# Fitting a nanobody to a helical face of cytochrome c

How can a binder cover a small greasy patch while satisfying the charged and polar groups around it? Burying hydrocarbon is favorable, but a charge that loses its surrounding water needs a partner in return. A largely helical site on cytochrome c from a Flavobacteriales bacterium posed this problem, with methionine, phenylalanine and isoleucine lying among lysines, amides and an aspartate.

Target sequence, possibly one domain of the protein: MVLKSFLFGLVLLSLACSDNSQEPLTGTPMEKGEQLYQIHCARCHGSDGSKGASGAKNLKDSQLGKAEIMQIIFNGKGVMPSYKNTIKGDSSIIWLADYVQALRK

Starting nanobody: EVQLQASGGGFVQPGGSLRLSCAASGYTNSFPVMGWFRQAPGKEREFVSAINWLDGDKTYYADSVKGRFTISRDNSKNTVYLQMNSLRAEDTATYYCAPSEYFTNVRDPSRYDYWGQGTQVTVSS

Backbone model:
């Protein structure tokens, strides 16, 4: 009986320590922007920005300036949700906007 | 490709008013923040005011100018204004406008990479 209680206590401690939340942006600013794009944007816009899933715009055809792209990411637009609470920090939004601009031909 | 032109400086008596303009050209609108800084001879450049159009035209002021200066932006023209009221001799400086792609820590001059030409404001009796 004591042994079972002891094992139960150890298992609980092990479960509490095993949840890994990761935010693994690595590499250059452009590589970090790509990582953010794949995490948050590619499902609707496609890996190269040309997919129009769920009414998403083709990003390769966009002529928006960087700050306009940042404004859309920060505040959302139409069916696209706001990411200001999802993508933390101005550096991340800047990196993502730079990558989105790089998707243009 | 961004071109900045600060204007509107001049000579004014204490208690007077001036309006500075900063026109930024570039139809891509690459900068969410515009800041005003000033530098008097023999002093370090200091923060005056900033506006962040990403976040509802949120405005920022140095304590020394709060209640006397107002920053604003013209939505249609990428022009930022600094209305300066109740001017004092200590406001005498060259005033610079500068854009930033960063929208946090906007009082820090290291957030601004391009300064444009300044405009002289001289307050004296």
């Amino acid at each position: 009986m004591v042994l079972k209680s002891f094992l139960f206590g150890l298992v609980l401690l092990s479960l509490a320590c095993s949840d890994n939340s990761q935010e693994p942006l690595t590499g250059t600013p452009m590589e970090k922007g790509e990582q953010l794009y794949q995490i948050h944007c590619a499902r609707c816009h496609g890996s190269d920005g040309s997919k129009g899933a769920s009414g998403a715009k083709n990003l390769k055809d966009s002529q928006l300036g960087k700050a306009e792209i940042m404004q859309i990411i920060f505040n959302g637009k139409g069916v696209m949700p706001s990411y200001k609470n999802t993508i933390k920090g101005d550096s991340s939004i800047i990196w993502l906007a730079d990558y989105v601009q790089a998707l243009r031909k | 490709e961004v071109q900045l032109q600060a204007s509107g400086g001049g000579f004014v008596q204490p208690g007077g008013s001036l309006r500075l303009s900063c026109a930024a050209s570039g139809y891509t609108n690459s900068f969410p923040v515009m800041g005003w800084f000033r530098q008097a001879p023999g002093k370090e450049r200091e923060f005056v005011s900033a506006i962040n159009w990403l976040d509802g035209d949120k405005t920022y002021y140095a304590d020394s100018v709060k209640g006397r200066f107002t920053i604003s932006r013209d939505n249609s023209k990428n022009t930022v204004y600094l209305q300066m009221n109740s001017l004092r001799a200590e406001d005498t400086a060259t005033y610079y406008c500068a854009p930033s792609e960063y929208f946090t820590n906007v009082r820090d001059p290291s957030r601004y990479d391009y300064w444009g030409q300044g405009t002289q404001v001289t307050v004296s009796s």

Residues are numbered sequentially along each chain, not by an antibody scheme. All structures and binding outcomes here came from computation, not from measurement.

The starting binder used all three of its binding loops. In CDR1, Asn29 made a backbone hydrogen bond to target Ala67. In CDR2, Trp53 and Leu54 lay against the target helix bearing Met70, Gln71 and Phe74. In CDR3, residues 101 to 104 reached from that helix to target Asp90, Ile93 and Ile94.

## CDR1 and CDR2 along the target helix

Trial 1 made the CDR1 edit S30T, and predicted binding was essentially unchanged. Binder Ser30 had only grazed target Lys66 and Ala67, and threonine did the same, so its extra methyl group apparently found little to do. The starting design remained the running best.

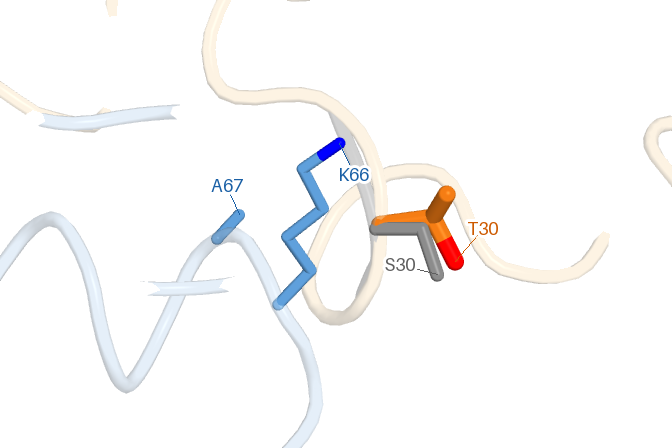
S30T beside target Lys66 and Ala67, with the old side chain in gray, the new one in orange and target residues in blue. In every panel, a dashed line is a polar contact in that particular model; a bond that most other predictions lack is treated as absent in the text.

Trial 2 tried L54W in CDR2 and gave a far poorer predicted binder. Binder Leu54 had rested against target Met70, Gln71 and Phe74, with a backbone hydrogen bond to Asn75. The tryptophan variant could not be placed reliably on the target and was dropped. Its rigid double ring may have been too bulky for the space that leucine occupied.

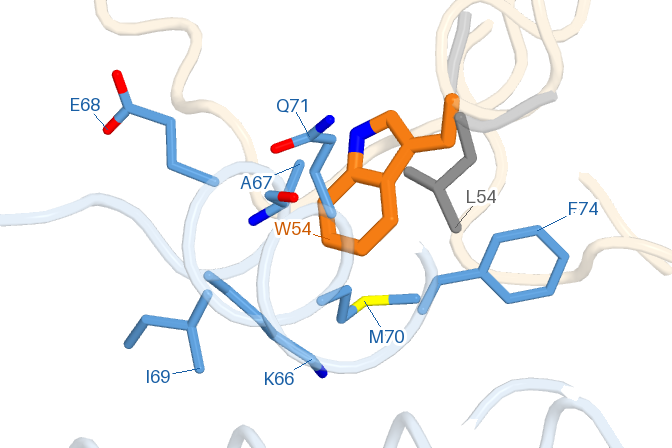
L54W laid onto the earlier design's pose, near target residues including Met70, Gln71 and Phe74.

Trial 3 combined N29T and P32V in CDR1 with L54I in CDR2, and predicted binding was greatly improved. Binder Thr29 kept the backbone-to-backbone hydrogen bond with target Ala67 and added one with Lys66. Binder Val32 settled against target Ala67, which proline had only brushed, while Ile54 preserved leucine's contacts.

Neighboring binder residues adjusted too. Ser30 came to rest on target Lys66 and Asp55 on target Asn75, while Trp53 traded its packing against target Ala67 and Gln71 for a backbone hydrogen bond to Gln71. Removing proline's constraint may have let CDR1 fit more closely, but no edit was tested alone, so none could take the credit. All three entered the running best.

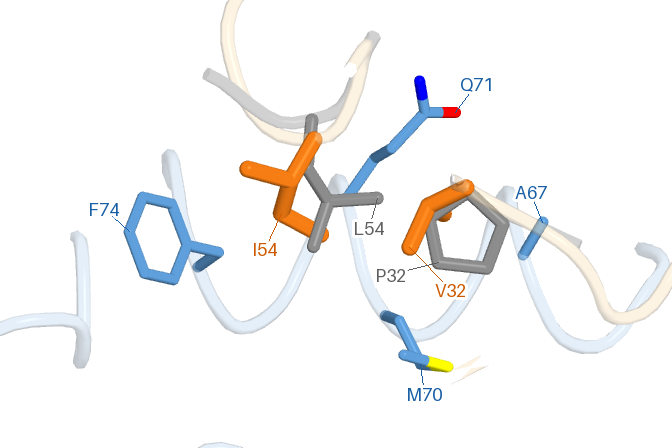
L54I and P32V with target Ala67, Met70, Gln71 and Phe74.

In trial 4, T29D left predicted binding about where it was. Binder Asp29 retained both backbone hydrogen bonds, to target Lys66 and Ala67, and also leaned on Gly65. Such bonds do not directly involve the side chain, which probably explained why a charge was tolerated here. The added contact brought no clear gain, and Thr29 stayed.

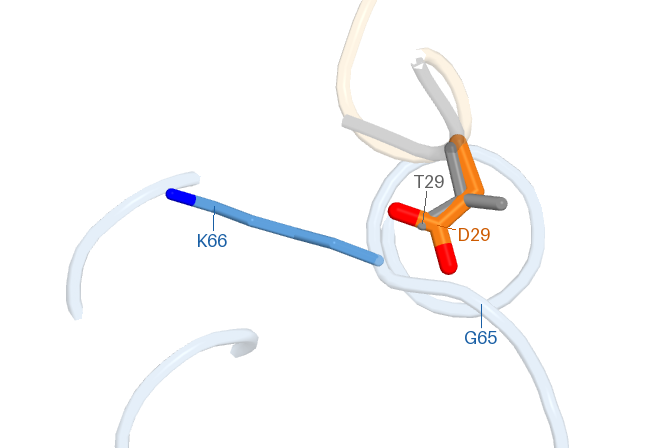
T29D next to target Gly65 and Lys66.

## The nonpolar patch and its charged border

Trial 5 edited each loop, with S30G, D55N and R111Y, and was predicted to destabilize the complex severely. In the running best, binder Ser30 touched target Lys66, binder Asp55 lay against target Phe74 and Asn75 and formed a salt bridge with Lys84, and binder Arg111 formed another with target Asp90. No dependable pose emerged for the variant, which was discarded. Neither asparagine nor tyrosine carries a charge, so losing both ion pairs was a plausible cause, although glycine could also have loosened CDR1.

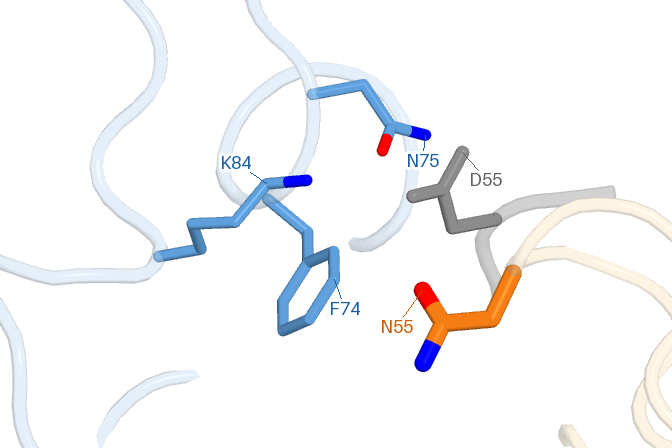
D55N superimposed on the earlier design's pose, with target Phe74, Asn75 and Lys84.

Trial 6 brought together F31L, D55Q and F103R, a set expected to hurt binding greatly. Binder Phe31 had only skimmed target Ala67, whereas Phe103 in CDR3 had nestled among target Met70, Phe74, Asp90 and Ile93, with a backbone hydrogen bond to Asp90. Arginine would put a charge in that mostly nonpolar spot, and Gln55 would remove the binder's charge opposite target Lys84. Either could have contributed, but the variant's placement was too uncertain to tell. None of the edits was kept.

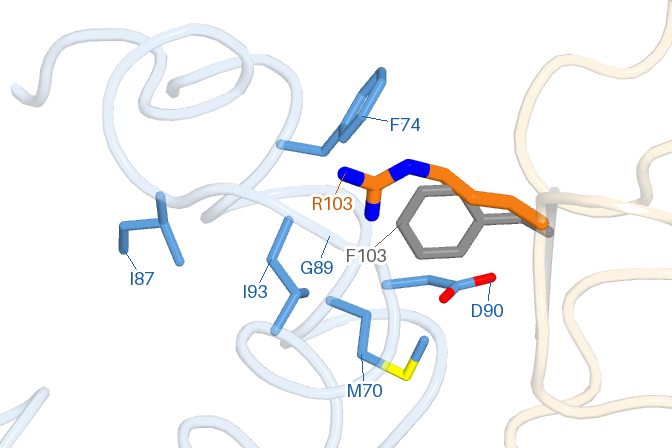
F103R laid onto the earlier design's pose, among target residues including Met70, Phe74, Asp90 and Ile93.

With S30L, E101Q and F103D in trial 7, predicted binding was sharply reduced. Binder Glu101 had formed a salt bridge with target Lys66 and touched Ile94, and glutamine offered a similar shape without the charge. Binder Asp103 would replace an aromatic ring with a carboxylate near target Asp90, inviting repulsion. Without a trustworthy pose, these explanations remained inferences, and the effect of binder Leu30 on the Lys66 contact was unknown. The running best stood.

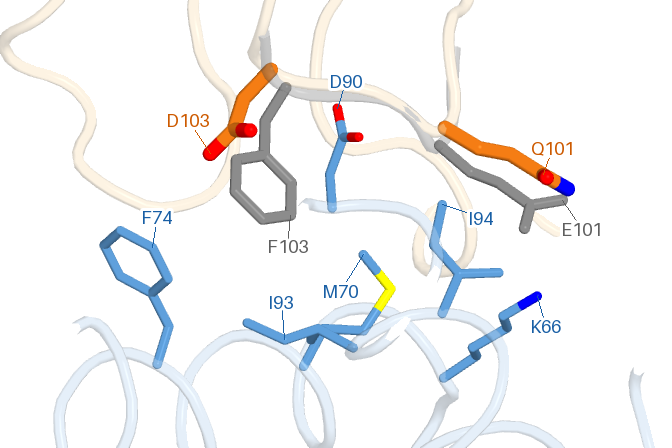
F103D and E101Q overlaid on the earlier design's pose, with target Lys66, Met70, Phe74, Asp90, Ile93 and Ile94.

Trial 8, carrying T29S, T104I and R111A, produced a much poorer predicted binder. Binder Thr104 had held target Asp90 through backbone and side-chain hydrogen bonds, alongside the salt bridge from Arg111. Neither Ile104 nor Ala111 kept a consistent contact with the target. The binder shifted, and its Ser29 retained the backbone bond to target Ala67 but not to Lys66. Taking two polar partners from Asp90 likely unseated CDR3, and the set was rejected.

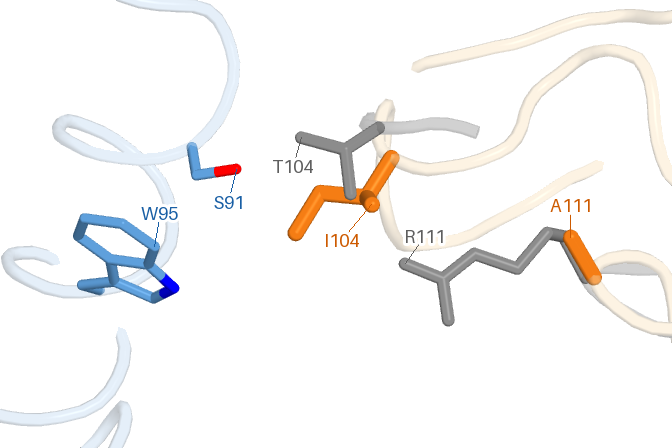
T104I and R111A with target Ser91 and Trp95, the old binder laid onto the new pose.

## Around target Lys66

Trial 9 made the single CDR1 edit S30W, which was predicted to stabilize the complex. Binder Trp30 lay against target Lys66, as serine had, so the partner alone did not explain the gain. A broad indole ring can cover more of a lysine's hydrocarbon stem than serine or threonine can, which may have been the difference. Trp30 was carried forward in the running best.

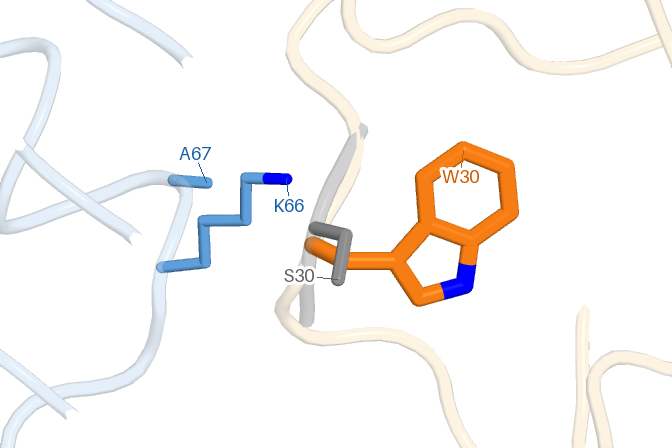
S30W alongside target Lys66 and Ala67.

In trial 10, the CDR3 edit E101I reduced predicted binding. Binder Ile101 kept glutamate's contact with target Ile94 and also packed against Lys66 and Met70. However, the salt bridge to Lys66 was gone, and binder Trp30 lost its contact with that lysine. The extra nonpolar packing seemingly could not repay those losses, so Glu101 was retained.

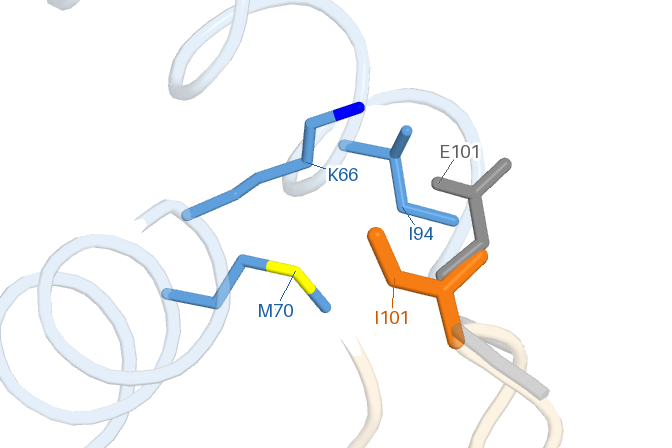
E101I with target Lys66, Met70 and Ile94.

## CDR2 and CDR3 around target Phe74 and Asp90

Trial 11 tested D55S alone, and predicted binding was greatly reduced. Binder Asp55 had touched target Phe74 and Asn75 while pairing with Lys84. With the shorter, neutral serine, no reliable binding arrangement was found. This isolated the importance of position 55 and suggested that its charge mattered, in keeping with the earlier sets containing asparagine or glutamine. Asp55 stayed.

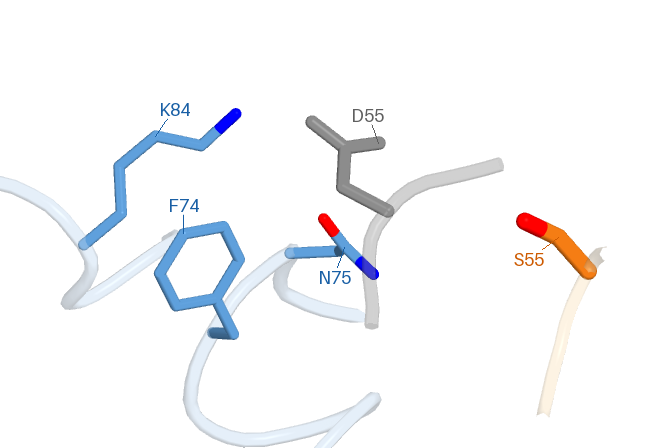
D55S laid onto the earlier design's pose, beside target Phe74, Asn75 and Lys84.

Trial 12 placed Y102R, F103I and R111L in CDR3, and together they were expected to hurt badly. Binder Tyr102 had lain against target Asp90 and Ile94, Phe103 had covered the nonpolar patch, and Arg111 had paired with Asp90. The variant lacked a credible pose and was set aside. An arginine at 102 and a smaller hydrophobic residue at 103 apparently could not make up for two rings and the original salt bridge.

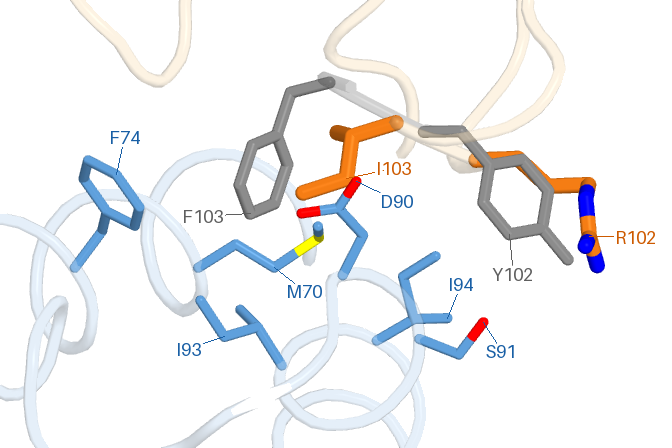
F103I and Y102R with target Met70, Phe74, Asp90, Ser91, Ile93 and Ile94.

Trial 13 introduced only R111H and yielded a far poorer predicted binder. The salt bridge to target Asp90 disappeared, binder His111 found no lasting contact, and binder Tyr102 also lost its packing against Asp90. Histidine is shorter than arginine and mostly uncharged at neutral pH, so it probably lacked both the reach and the charge needed. The running best kept Arg111.

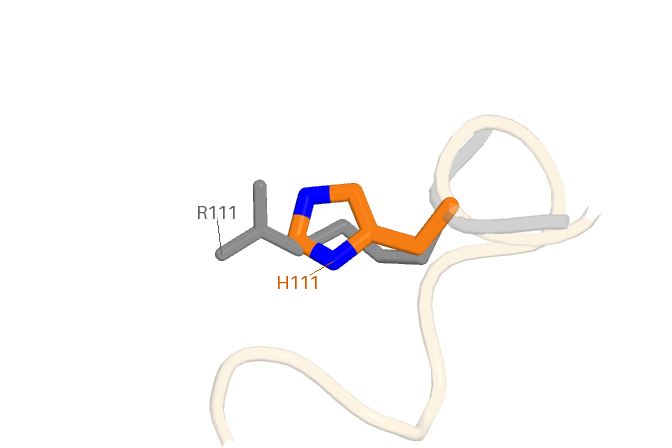
R111H with the old binder laid onto the new pose and no target residue near enough to be drawn.

In trial 14, I54R, D55Q and R111S were predicted to destabilize the complex strongly. The edits removed the binder's charged partners for target Lys84 and Asp90, and put arginine where isoleucine had met target Met70, Gln71 and Phe74. The variant could not be positioned with confidence and was not adopted. Each change was a plausible liability, but their shares could not be separated.

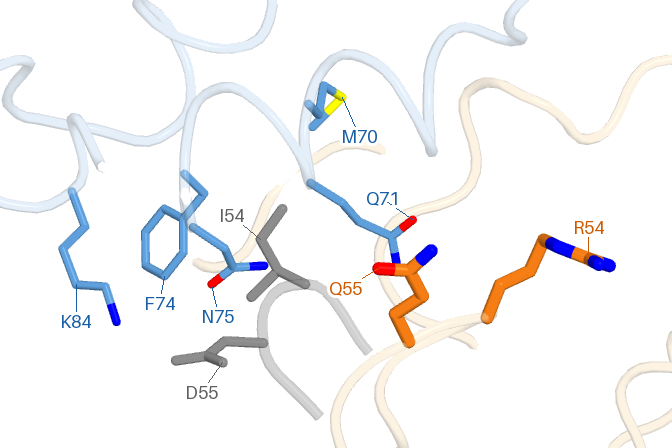
I54R and D55Q superimposed on the earlier design's pose, with target Met70, Gln71, Phe74, Asn75 and Lys84.

Trial 15 took I54R by itself, and predicted binding was again much reduced. Even with binder Asp55 and Arg111 present, no convincing pose emerged, so Ile54 remained. Taken with the tryptophan result, this suggested that the surface formed by target Met70, Gln71 and Phe74 suited a compact aliphatic side chain better than a bulky or charged one.

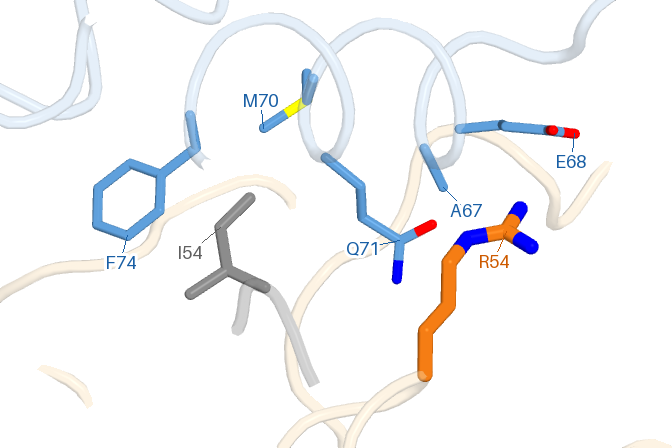
I54R overlaid on the earlier design's pose, near target Ala67, Glu68, Met70, Gln71 and Phe74.

Trial 16 combined D55G, F103Q and T104V, which were expected to hurt binding severely. Glycine removed the side chain that had paired with target Lys84, and glutamine replaced the ring on the nonpolar patch. Valine matched threonine's shape but had no hydroxyl to offer target Asp90. Any of these losses could have mattered, and the variant's contacts could not be established. The running best was unaltered.

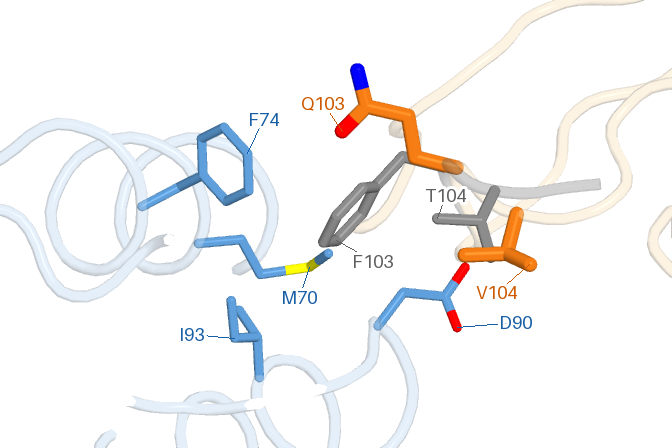
F103Q and T104V laid onto the earlier design's pose, with target Met70, Phe74, Asp90 and Ile93.

Trial 17 made the lone edit F103S, resulting in a much poorer predicted binder. Binder Phe103 had spanned target Met70, Phe74, Asp90 and Ile93, whereas the serine variant had no well-defined pose and was dropped. A small polar side chain presumably left that patch uncovered. A need for a large nonpolar ring would also fit the sets that placed arginine, aspartate, isoleucine or glutamine here.

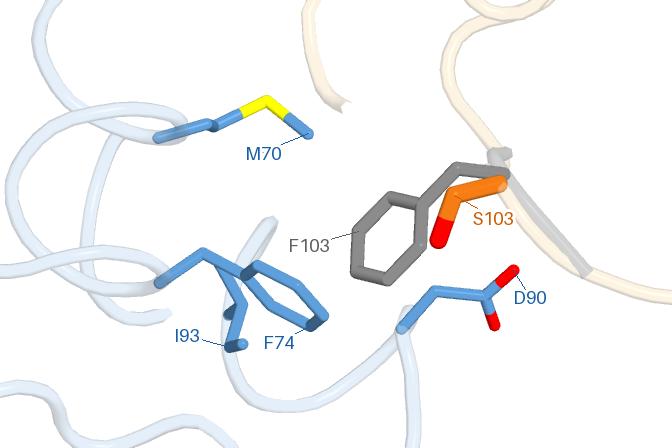
F103S superimposed on the earlier design's pose, facing target Met70, Phe74, Asp90 and Ile93.

## The whole interface

The overall best was the design from trial 9, carrying N29T, S30W, P32V and L54I. It was a far better predicted binder than the starting nanobody, although its modelled interface was only moderately confident.

Final nanobody: EVQLQASGGGFVQPGGSLRLSCAASGYTTWFVVMGWFRQAPGKEREFVSAINWIDGDKTYYADSVKGRFTISRDNSKNTVYLQMNSLRAEDTATYYCAPSEYFTNVRDPSRYDYWGQGTQVTVSS

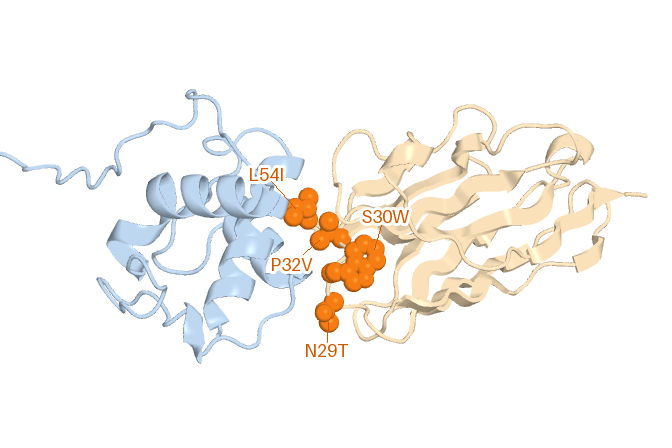
The final complex, with the target in pale blue, the binder in pale orange and side chains that differ from the start as orange spheres.

The predictions favored a binder that covered target Met70 and Phe74 with a compact aliphatic side chain at position 54 and phenylalanine at 103. Around that core they favored matched charges: binder Asp55 opposite target Lys84, Glu101 opposite Lys66, and Arg111 opposite Asp90. Binder Tyr102 and Thr104 added an aromatic ring and a hydroxyl at Asp90, although neither was edited alone. In CDR1, threonine or aspartate at 29 supported the backbone hydrogen bonds, tryptophan was preferred to serine at 30, and Val32 belonged to a favorable combination.

The predictions argued against a bulky or positively charged residue at 54, a small polar one at 103, and giving up any of the three salt bridges, even where the replacement offered more nonpolar contact.